# Antibody Fv variants against a bacterial cytoplasmic protein

A lysine at the end of a helix stands out in the binding site on this bacterial cytoplasmic protein, because both chains of the starting antibody Fv reach it with acidic side chains. All structures and binding effects described here come from computer modelling, not measurement.

Target sequence: MEKKILFYGMTKEKMCFNHILLNALDLSEAGFEVKIIFEGGSVTLVENFEKENTGPYKKVKEKGLIAGICFACSKALGVLEANEKSGLPLLNDMMGHAGIKKYAEEGYEIISM

Starting Fv: VH: QVQLQESGPGLVKPSETLSLTCTVSGFKAKDVRLHWVRQAPGKGLEWLGVIFSKGKTLYNTPFTSRLTISVDTSKNQFSLKLSSVTAADTAVYYCARRRDFSFEHWGQGTLVTVSS VL: EIVLTQSPDFQSVTPKEKVTITCRASQSVQRQLHWYQQKPDQSPKLLIKHASEKESGIPSRFSGSGSGTDFTLTINSLEAEDAATYYCQQGDSGSSTFGQGTKLEIK

The predicted pose of the binder on its target:
């Protein structure tokens, strides 16, 4: 069965977020259409992932699986400038935050962690 | 092995409805997200729309009022209907399977001519 | 809507030469840009996905590069069988768009 998967990443724990990245790669290799959003506390992980630029994060970014980073959370948590440097979209479609409505309407299965 | 094959009438009169079928082999239609793409003679590829595995559709904006994409799982077939056709709808019509955001499998295409 | 603009629209080329085709997106697609070859009276054939990942069975003379808005398809030593029309394509969640195409002919 071909599915569309959105990982709505909320965790600020890097080890847990790495499992999101690993699952995204595994599903992508199987032909699923996968997207990842950095939301909530996870927006603070992006700078470290960018600095390391290795392992699953590098591959996920190279495949274009990251839909973007929440704008409002980046601003509220003091990492907006760092996240702008990533070159990833800053998402603000839900009152400044990254919403899931588009994905729900398009039949994505939503996984929030 | 996945195979996709378009079929339907080659000639449709203006103002009528263009109706095509895409038959899937190697997979069950219920497990496939199927896209339709067309190409007017001498022109580029134009994405028309998609039907997702649970039956929901998404259409390219210019076609939202005229296009219907559907599936008949008992026949392992997808259908395209385009209403109120004009000469501008003359094209080769392809069904195609998208995986990981790229079109890996294409049907052979079927030419539909809109003419009196 | 994301518009993909290819350059050139048409090019007459000599065998053994290097050919470069460009695709520009109206906004960033990151690396979600794919290339197709279409020979006369044939269906499109996927060459490269995700900007640079060559499909199985595609000759080594083909390569892709780019990220964001600017992408290239390169044929390093053109062969006569490469005369075809080339398309770039992007896909987001459910939708897709194609560039207008680049036709290569042999001199």
């Amino acid at each position: 069965m071909e599915k569309k998967i959105l990982f709505y990443g909320m965790t600020k724990e890097k080890m847990c977020f790495n499992h999101i990245l690993l699952n995204a790669l595994d599903l992508s290799e199987a032909g699923f259409e996968v997207k990842i959003i950095f939301e909530g506390g996870s927006v603070t992980l992006v700078e470290n992932f960018e600095k390391e630029n290795t392992g699953p994060y590098k591959k996920v970014k190279e495949k274009g699986l990251i839909a973007g980073i929440c704008f409002a959370c980046s601003k509220a948590l003091g990492v907006l400038e760092a996240n702008e440097k990533s070159g990833l979209p800053l998402l603000n479609d839900m009152m400044g935050h990254a919403g899931i409505k588009k994905y729900a309407e398009e039949g994505y299965e939503i996984i929030s962690m | 092995q996945v195979q996709l094959q378009e079929s339907g009438p080659g000639l449709v009169k203006p103002s009528e409805t263009l109706s095509l079928t895409c038959t899937v082999s190697g997979f069950k239609a219920k497990d496939v997200r199927l896209h339709w793409v067309r190409q007017a003679p001498g022109k580029g590829l134009e994405w028309l729309g998609v039907i997702f595995s649970k039956g929901k559709t998404l259409y390219n904006t210019p076609f939202t009022s005229r296009l219907t994409i559907s599936v008949d799982t008992s026949k392992n077939q997808f259908s395209l209907k385009l209403s109120s056709v004009t000469a501008a709808d003359t094209a080769v019509y392809y069904c195609a399977r998208r995986r990981d955001f790229s079109f890996e499998h294409w049907g052979q295409g079927t030419l539909v001519t809109v003419s009196s | 809507e994301i518009v993909l603009t290819q350059s050139p629209d048409f090019q007459s080329v000599t065998p053994k030469e290097k050919v470069t085709i460009t695709c520009r997106a109206s906004q960033s697609v990151q690396r979600q840009l794919h290339w197709y070859q279409q020979k006369p009276d044939q269906s499109p054939k996927l060459l490269i996905k995700h900007a640079s990942e060559k499909e199985s069975g595609i000759p080594s003379r083909f390569s892709g590069s780019g990220s964001g808005t600017d992408f290239t398809l390169t044929i390093n030593s053109l062969e006569a069988e490469d005369a075809a029309t080339y398309y770039c394509q992007q896909g987001d969640s459910g939708s897709s768009t194609f560039g207008q195409g680049t036709k290569l002919e042999i001199k």

Residues are numbered sequentially along each chain, not by an antibody scheme, and binder residues are marked VH or VL. The lysine is target Lys63, which starts out paired with VH Asp100 and VL Glu53. The site also takes in the target's N-terminus, the stretch from Ser28 to Lys35, and the region around Glu106. Each round makes one mutation in the parent sequence, meaning the best design so far.

Round 1. VH p.Asp100Glu, in CDR-H3, leaves computed binding about level, and the parent sequence stays. Glutamate keeps the hydrogen bond to target Ser28 and still rests against Gly31, but gives up the backbone hydrogen bond with Gly31 and the salt bridge with Lys63. VL Gln32 also eases off target Gly64. The position appears to tolerate either acid.

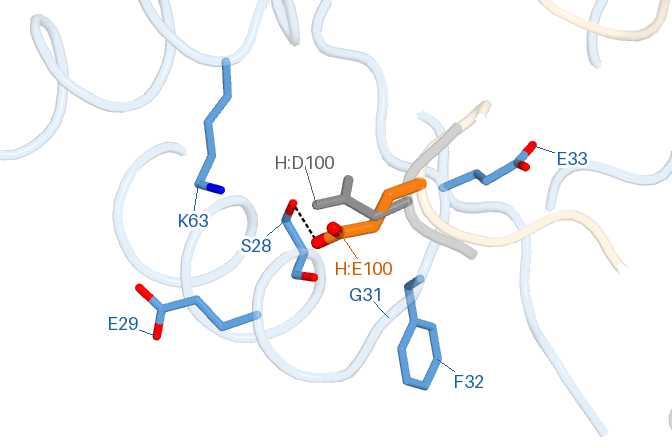
VH p.Asp100Glu, with the old side chain in gray, the new one in orange, and target residues including Ser28, Gly31 and Lys63 in blue. Only one of the repeated predictions is pictured each time, with dashes for its possible hydrogen bonds; the description keeps to bonds found in a majority of the models.

Round 2. VH p.Leu58Ile, in CDR-H2, has a negative predicted effect and is dropped. Leucine only grazes target Glu106, yet with isoleucine the Fv cannot be placed reliably on the target. So marginal a contact does not explain the loss.

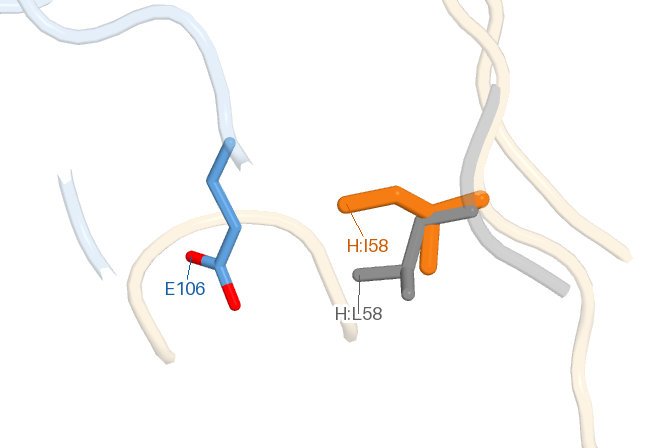
VH p.Leu58Ile beside target Glu106.

Round 3. With VL p.Asp92Glu, in CDR-L3, computed binding goes up, and the variant becomes the parent sequence. Aspartate forms a salt bridge with target Lys102, whereas glutamate pairs with Lys35 on a strand. Its extra methylene probably brings a better-placed partner within reach. Elsewhere, VH Arg98 settles against target Glu33, while VL Gln32 loses its packing with target Gly64.

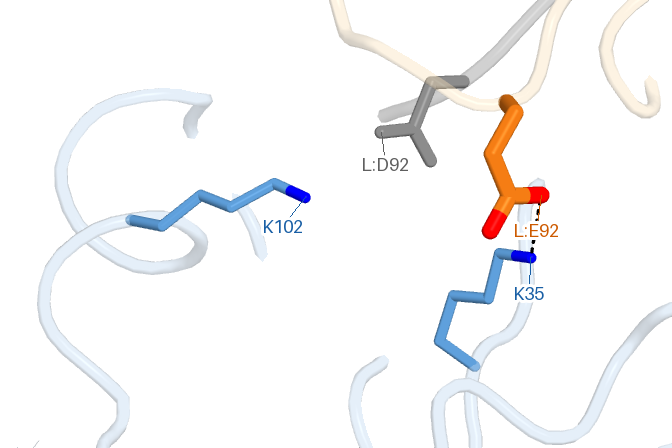
VL p.Asp92Glu with target Lys35 and Lys102.

Round 4. The predicted effect of VH p.Lys56Arg, in CDR-H2, is positive, and the mutation is carried forward. Lysine lies against target Glu105, while arginine hydrogen-bonds to the backbone of Glu106. In addition, VH Arg33 gains a salt bridge with target Glu33, VH Phe52 meets target Glu2, and the VH Ser53 backbone hydrogen-bonds to that same residue. The guanidinium group may help seat the whole loop while preserving its charge.

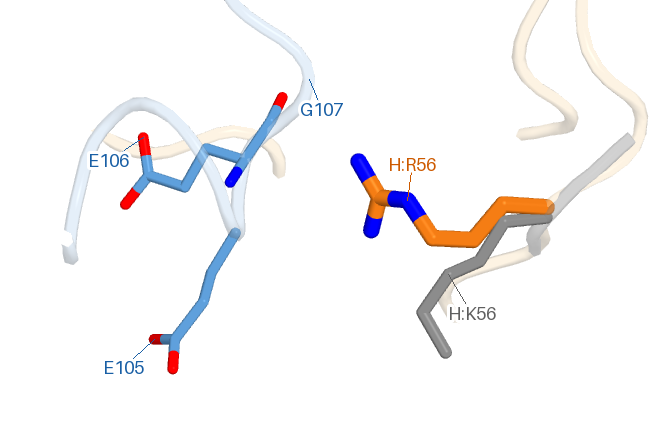
VH p.Lys56Arg near target Glu105, Glu106 and Gly107, with the old binder laid onto the new pose.

Round 5. VH p.Ser53Asp, in CDR-H2, sends computed binding down, so serine stays. Serine hydrogen-bonds to target Glu2 and the backbone of Met1. Aspartate loses these bonds and sits near target Glu109, where like charges probably repel. VH Phe52 and VH Lys54 also let go of target Glu2, and new contacts, including a salt bridge from VH Arg97 to that glutamate, apparently do not compensate.

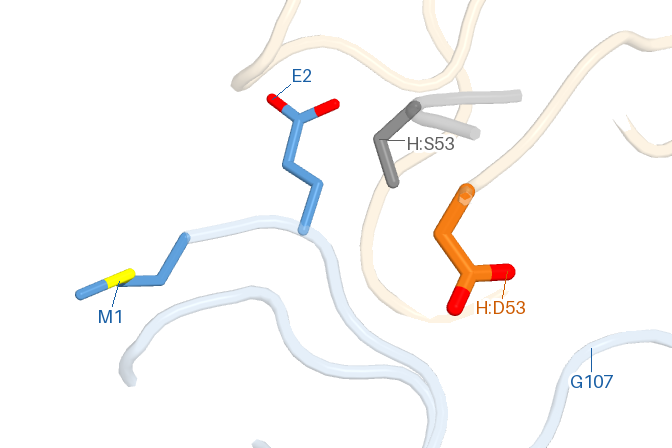
VH p.Ser53Asp with target Met1, Glu2 and Gly107.

Round 6. For VL p.His50Glu, in CDR-L2, the predicted effect is strongly negative, and the parent sequence stands. Histidine lies against target Lys63 and hydrogen-bonds to its backbone, while the glutamate variant has no dependable bound structure. An acid near a lysine looks attractive, but a carboxylate can neither donate a hydrogen bond to a backbone carbonyl nor offer a ring for packing, which may account for the loss.

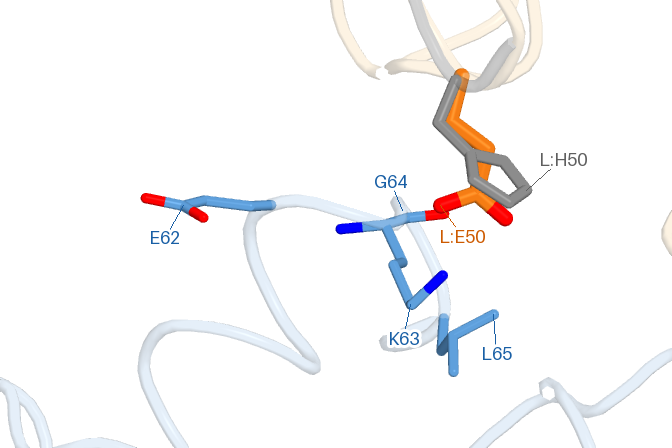
VL p.His50Glu near target Glu62, Lys63 and Gly64, with the variant laid onto the earlier pose.

Round 7. After VH p.Arg33Leu, in CDR-H1, computed binding goes down sharply, and the variant is set aside. Arginine hydrogen-bonds to the backbone of target Glu2, lies along Lys4 and forms a salt bridge with Glu33. With leucine, no reliable pose emerges. A short hydrocarbon side chain presumably cannot replace these polar interactions.

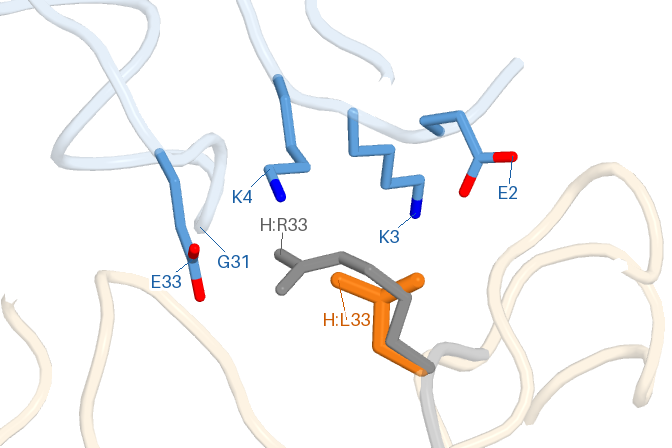
VH p.Arg33Leu near target Glu2, Lys4 and Glu33, with the variant laid onto the earlier pose.

Round 8. VH p.Ser53His has a neutral predicted effect and is not adopted. Histidine trades the serine's hydrogen bonds with target Met1 and Glu2 for packing against Lys3. Target Glu2 leaves VH Phe52 and VH Lys54 but is picked up by VH Asp31, VH Arg33 and VH Arg97. The serine's bonds thus seem replaceable, which points to charge as the problem in round 5.

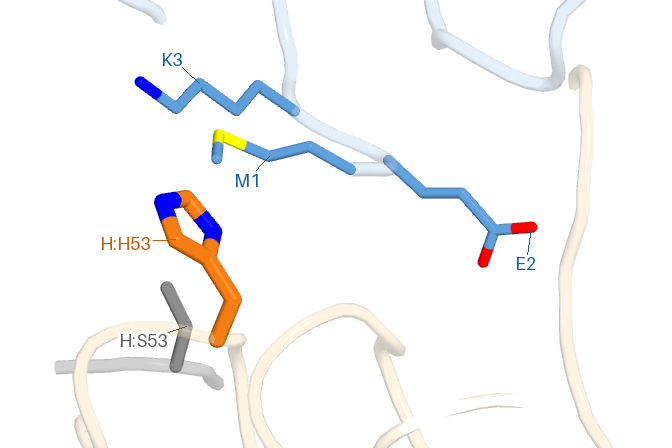
VH p.Ser53His with target Met1, Glu2 and Lys3.

Round 9. VL p.Glu92Asp restores the starting residue, and computed binding goes far down, so glutamate is kept. The salt bridge with target Lys35 gives way to a complex that cannot be modelled with confidence. This supports the idea that the longer acid is needed to reach the lysine, though the contacts do not explain why aspartate is now so costly.

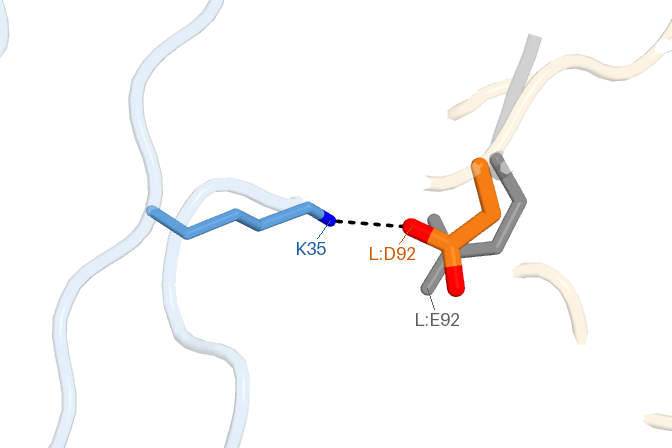
VL p.Glu92Asp beside target Lys35.

Round 10. The predicted effect of VH p.Arg33Asn is strongly negative, leaving the parent sequence in place. The Fv adopts a different pose. In place of the arginine's contacts with target Glu2, Lys4 and Glu33, asparagine rests against Glu106 and hydrogen-bonds to its side chain and backbone. Polarity without length or positive charge seems insufficient to hold the original arrangement.

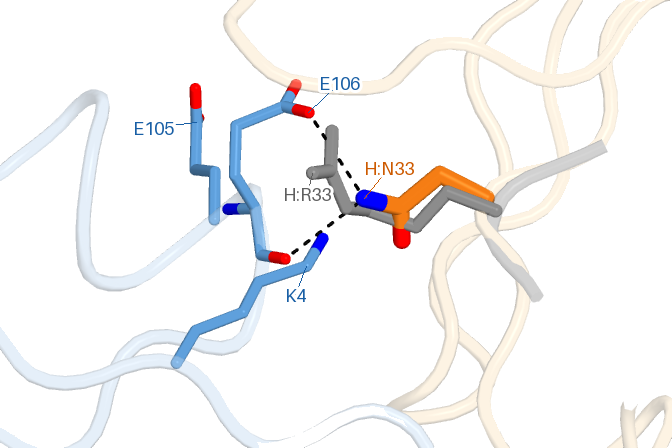
VH p.Arg33Asn near target Lys4, Glu105 and Glu106, with the old binder laid onto the new pose.

Round 11. With VH p.Arg33Asp, computed binding goes down steeply, and arginine stays. Aspartate forms a salt bridge with target Lys4, but loses the one with Glu33 and brings its charge close to Glu2. The pose shifts, so that VH Asp31 and VH Val32 engage the target's N-terminus while VH Phe52 and VH Ser53 lose their hold on target Glu2. Together, the substitutions here suggest a need for a long, positive side chain.

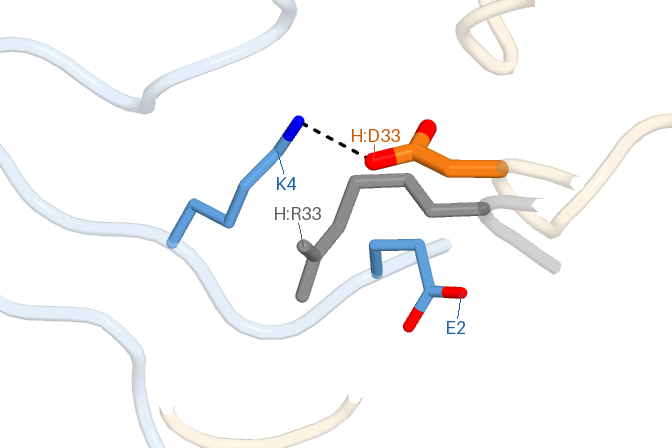
VH p.Arg33Asp near target Glu2 and Lys4, with the old binder laid onto the new pose.

Round 12. VH p.Asp100Phe has a large negative predicted effect and is discarded. Aspartate fits against target Ser28 and Gly31, hydrogen-bonding to the serine and pairing backbone to backbone with the glycine. The phenylalanine variant yields no trustworthy pose. Since glutamate is tolerated, the likely cause is the bulk of the ring or the loss of the carboxylate.

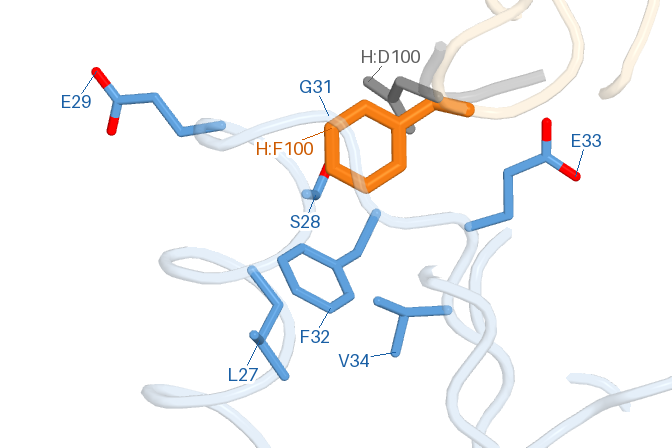
VH p.Asp100Phe near target Ser28, Gly31 and Phe32, with the variant laid onto the earlier pose.

Round 13. VL p.Glu53Asp, in CDR-L2, brings computed binding down and is not kept. Glutamate forms a salt bridge with target Lys63, whereas aspartate, probably too short, makes no lasting contact with the target. VH Asp100 pairs with the lysine instead, and VL Arg31 loses its packing against target Gly64.

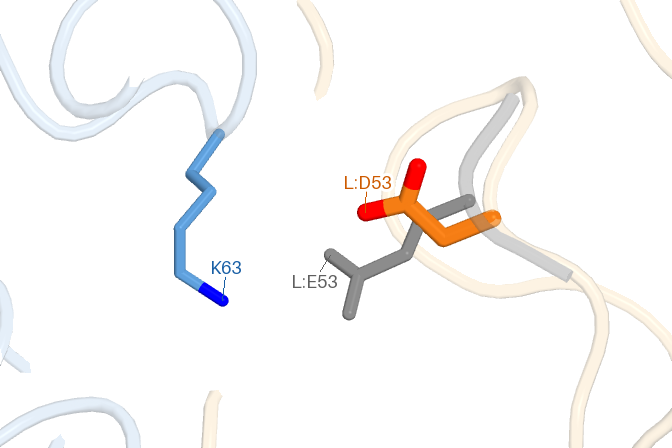
VL p.Glu53Asp beside target Lys63.

Round 14. For VH p.Phe101Met, in CDR-H3, computed binding goes down markedly, and the parent sequence is retained. Phenylalanine lies across target Glu33, Val34 and Lys35, and its backbone hydrogen-bonds to Glu33. With methionine, the placement of the Fv becomes uncertain. A flexible chain, although hydrophobic, probably covers this strand less well than a flat ring.

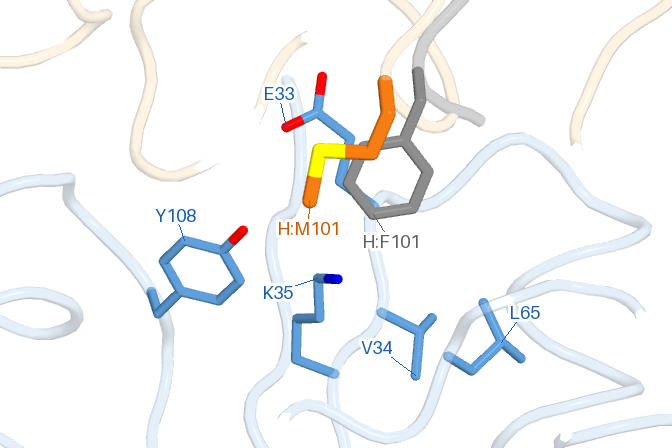
VH p.Phe101Met with target Glu33, Val34, Lys35, Leu65 and Tyr108.

Round 15. The predicted effect of VH p.Phe101Ile is strongly negative, so phenylalanine remains. Replacing the ring that covers target Glu33 to Lys35 again leaves no convincing bound structure. Neither a flexible nor a branched hydrophobic residue substitutes, suggesting that aromatic shape matters more than hydrophobicity alone.

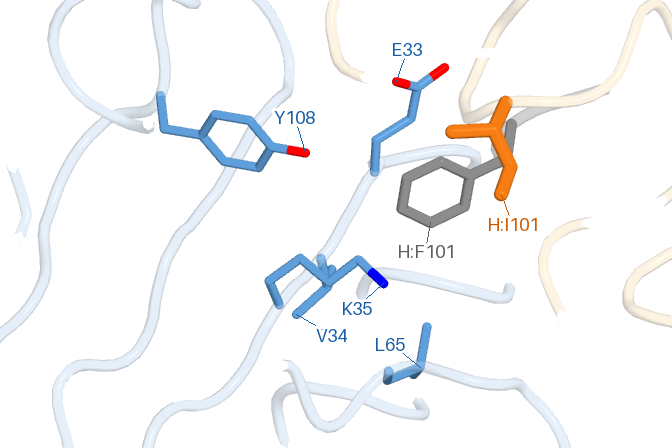
VH p.Phe101Ile near target Glu33, Val34 and Lys35, with the variant laid onto the earlier pose.

Round 16. With VL p.Gly94Ser, in CDR-L3, computed binding goes up, and the mutation joins the parent sequence. Glycine merely brushes target Glu106, while serine hydrogen-bonds to target Lys4. Its small hydroxyl group seems to give the lysine a partner without crowding the interface.

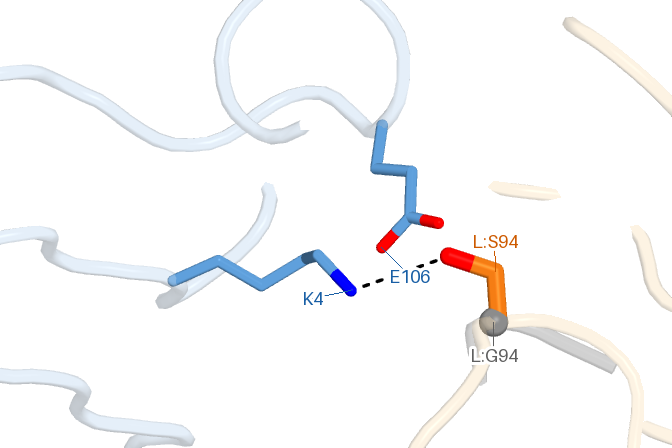
VL p.Gly94Ser with target Lys4 and Glu106.

The best design overall comes from round 16 and carries VH p.Lys56Arg + VL p.Asp92Glu + VL p.Gly94Ser. Its computed binding is far above that of the starting Fv, and its interface is predicted with confidence.

Final Fv: VH: QVQLQESGPGLVKPSETLSLTCTVSGFKAKDVRLHWVRQAPGKGLEWLGVIFSKGRTLYNTPFTSRLTISVDTSKNQFSLKLSSVTAADTAVYYCARRRDFSFEHWGQGTLVTVSS VL: EIVLTQSPDFQSVTPKEKVTITCRASQSVQRQLHWYQQKPDQSPKLLIKHASEKESGIPSRFSGSGSGTDFTLTINSLEAEDAATYYCQQGESSSSTFGQGTKLEIK

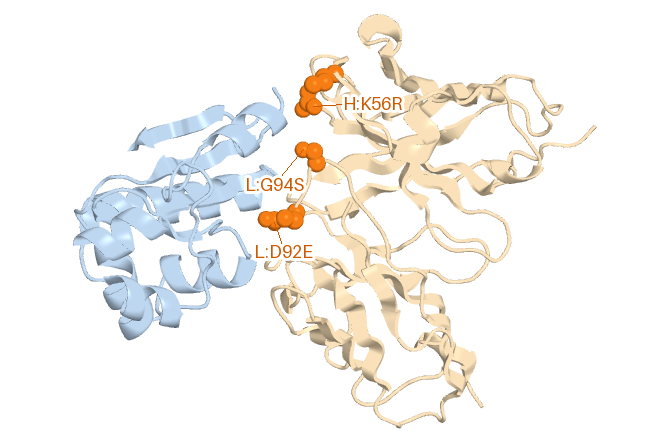
The whole final complex, with the target in pale blue, the binder in pale orange, and side chains that differ from the start as orange spheres.

For this target, the predictions favor a binder that covers the strand from Glu33 to Lys35 with an aromatic ring, VH Phe101, and meets the surrounding charges with long side chains of opposite sign. VH Arg33 pairs with target Glu33, VL Glu92 with target Lys35, and VL Glu53 with target Lys63. They also favor histidine at VL 50 against target Lys63, either acid at VH 100 beside target Ser28, and serine at VL 94 facing target Lys4. Arginine is preferred to lysine at VH 56, although its own contact does not persist in the final model. VH 53 accepts serine or histidine.

The predictions argue against shortening the glutamates at VL 53 and VL 92, placing an acid at VH 33, VH 53 or VL 50, and neutralizing VH Arg33. They also disfavor a bulky ring at VH 100, a non-aromatic residue at VH 101 and, for unclear reasons, isoleucine at VH 58. Across the site, a matching charge appears to help most when the side chain also has the length and shape to reach its partner.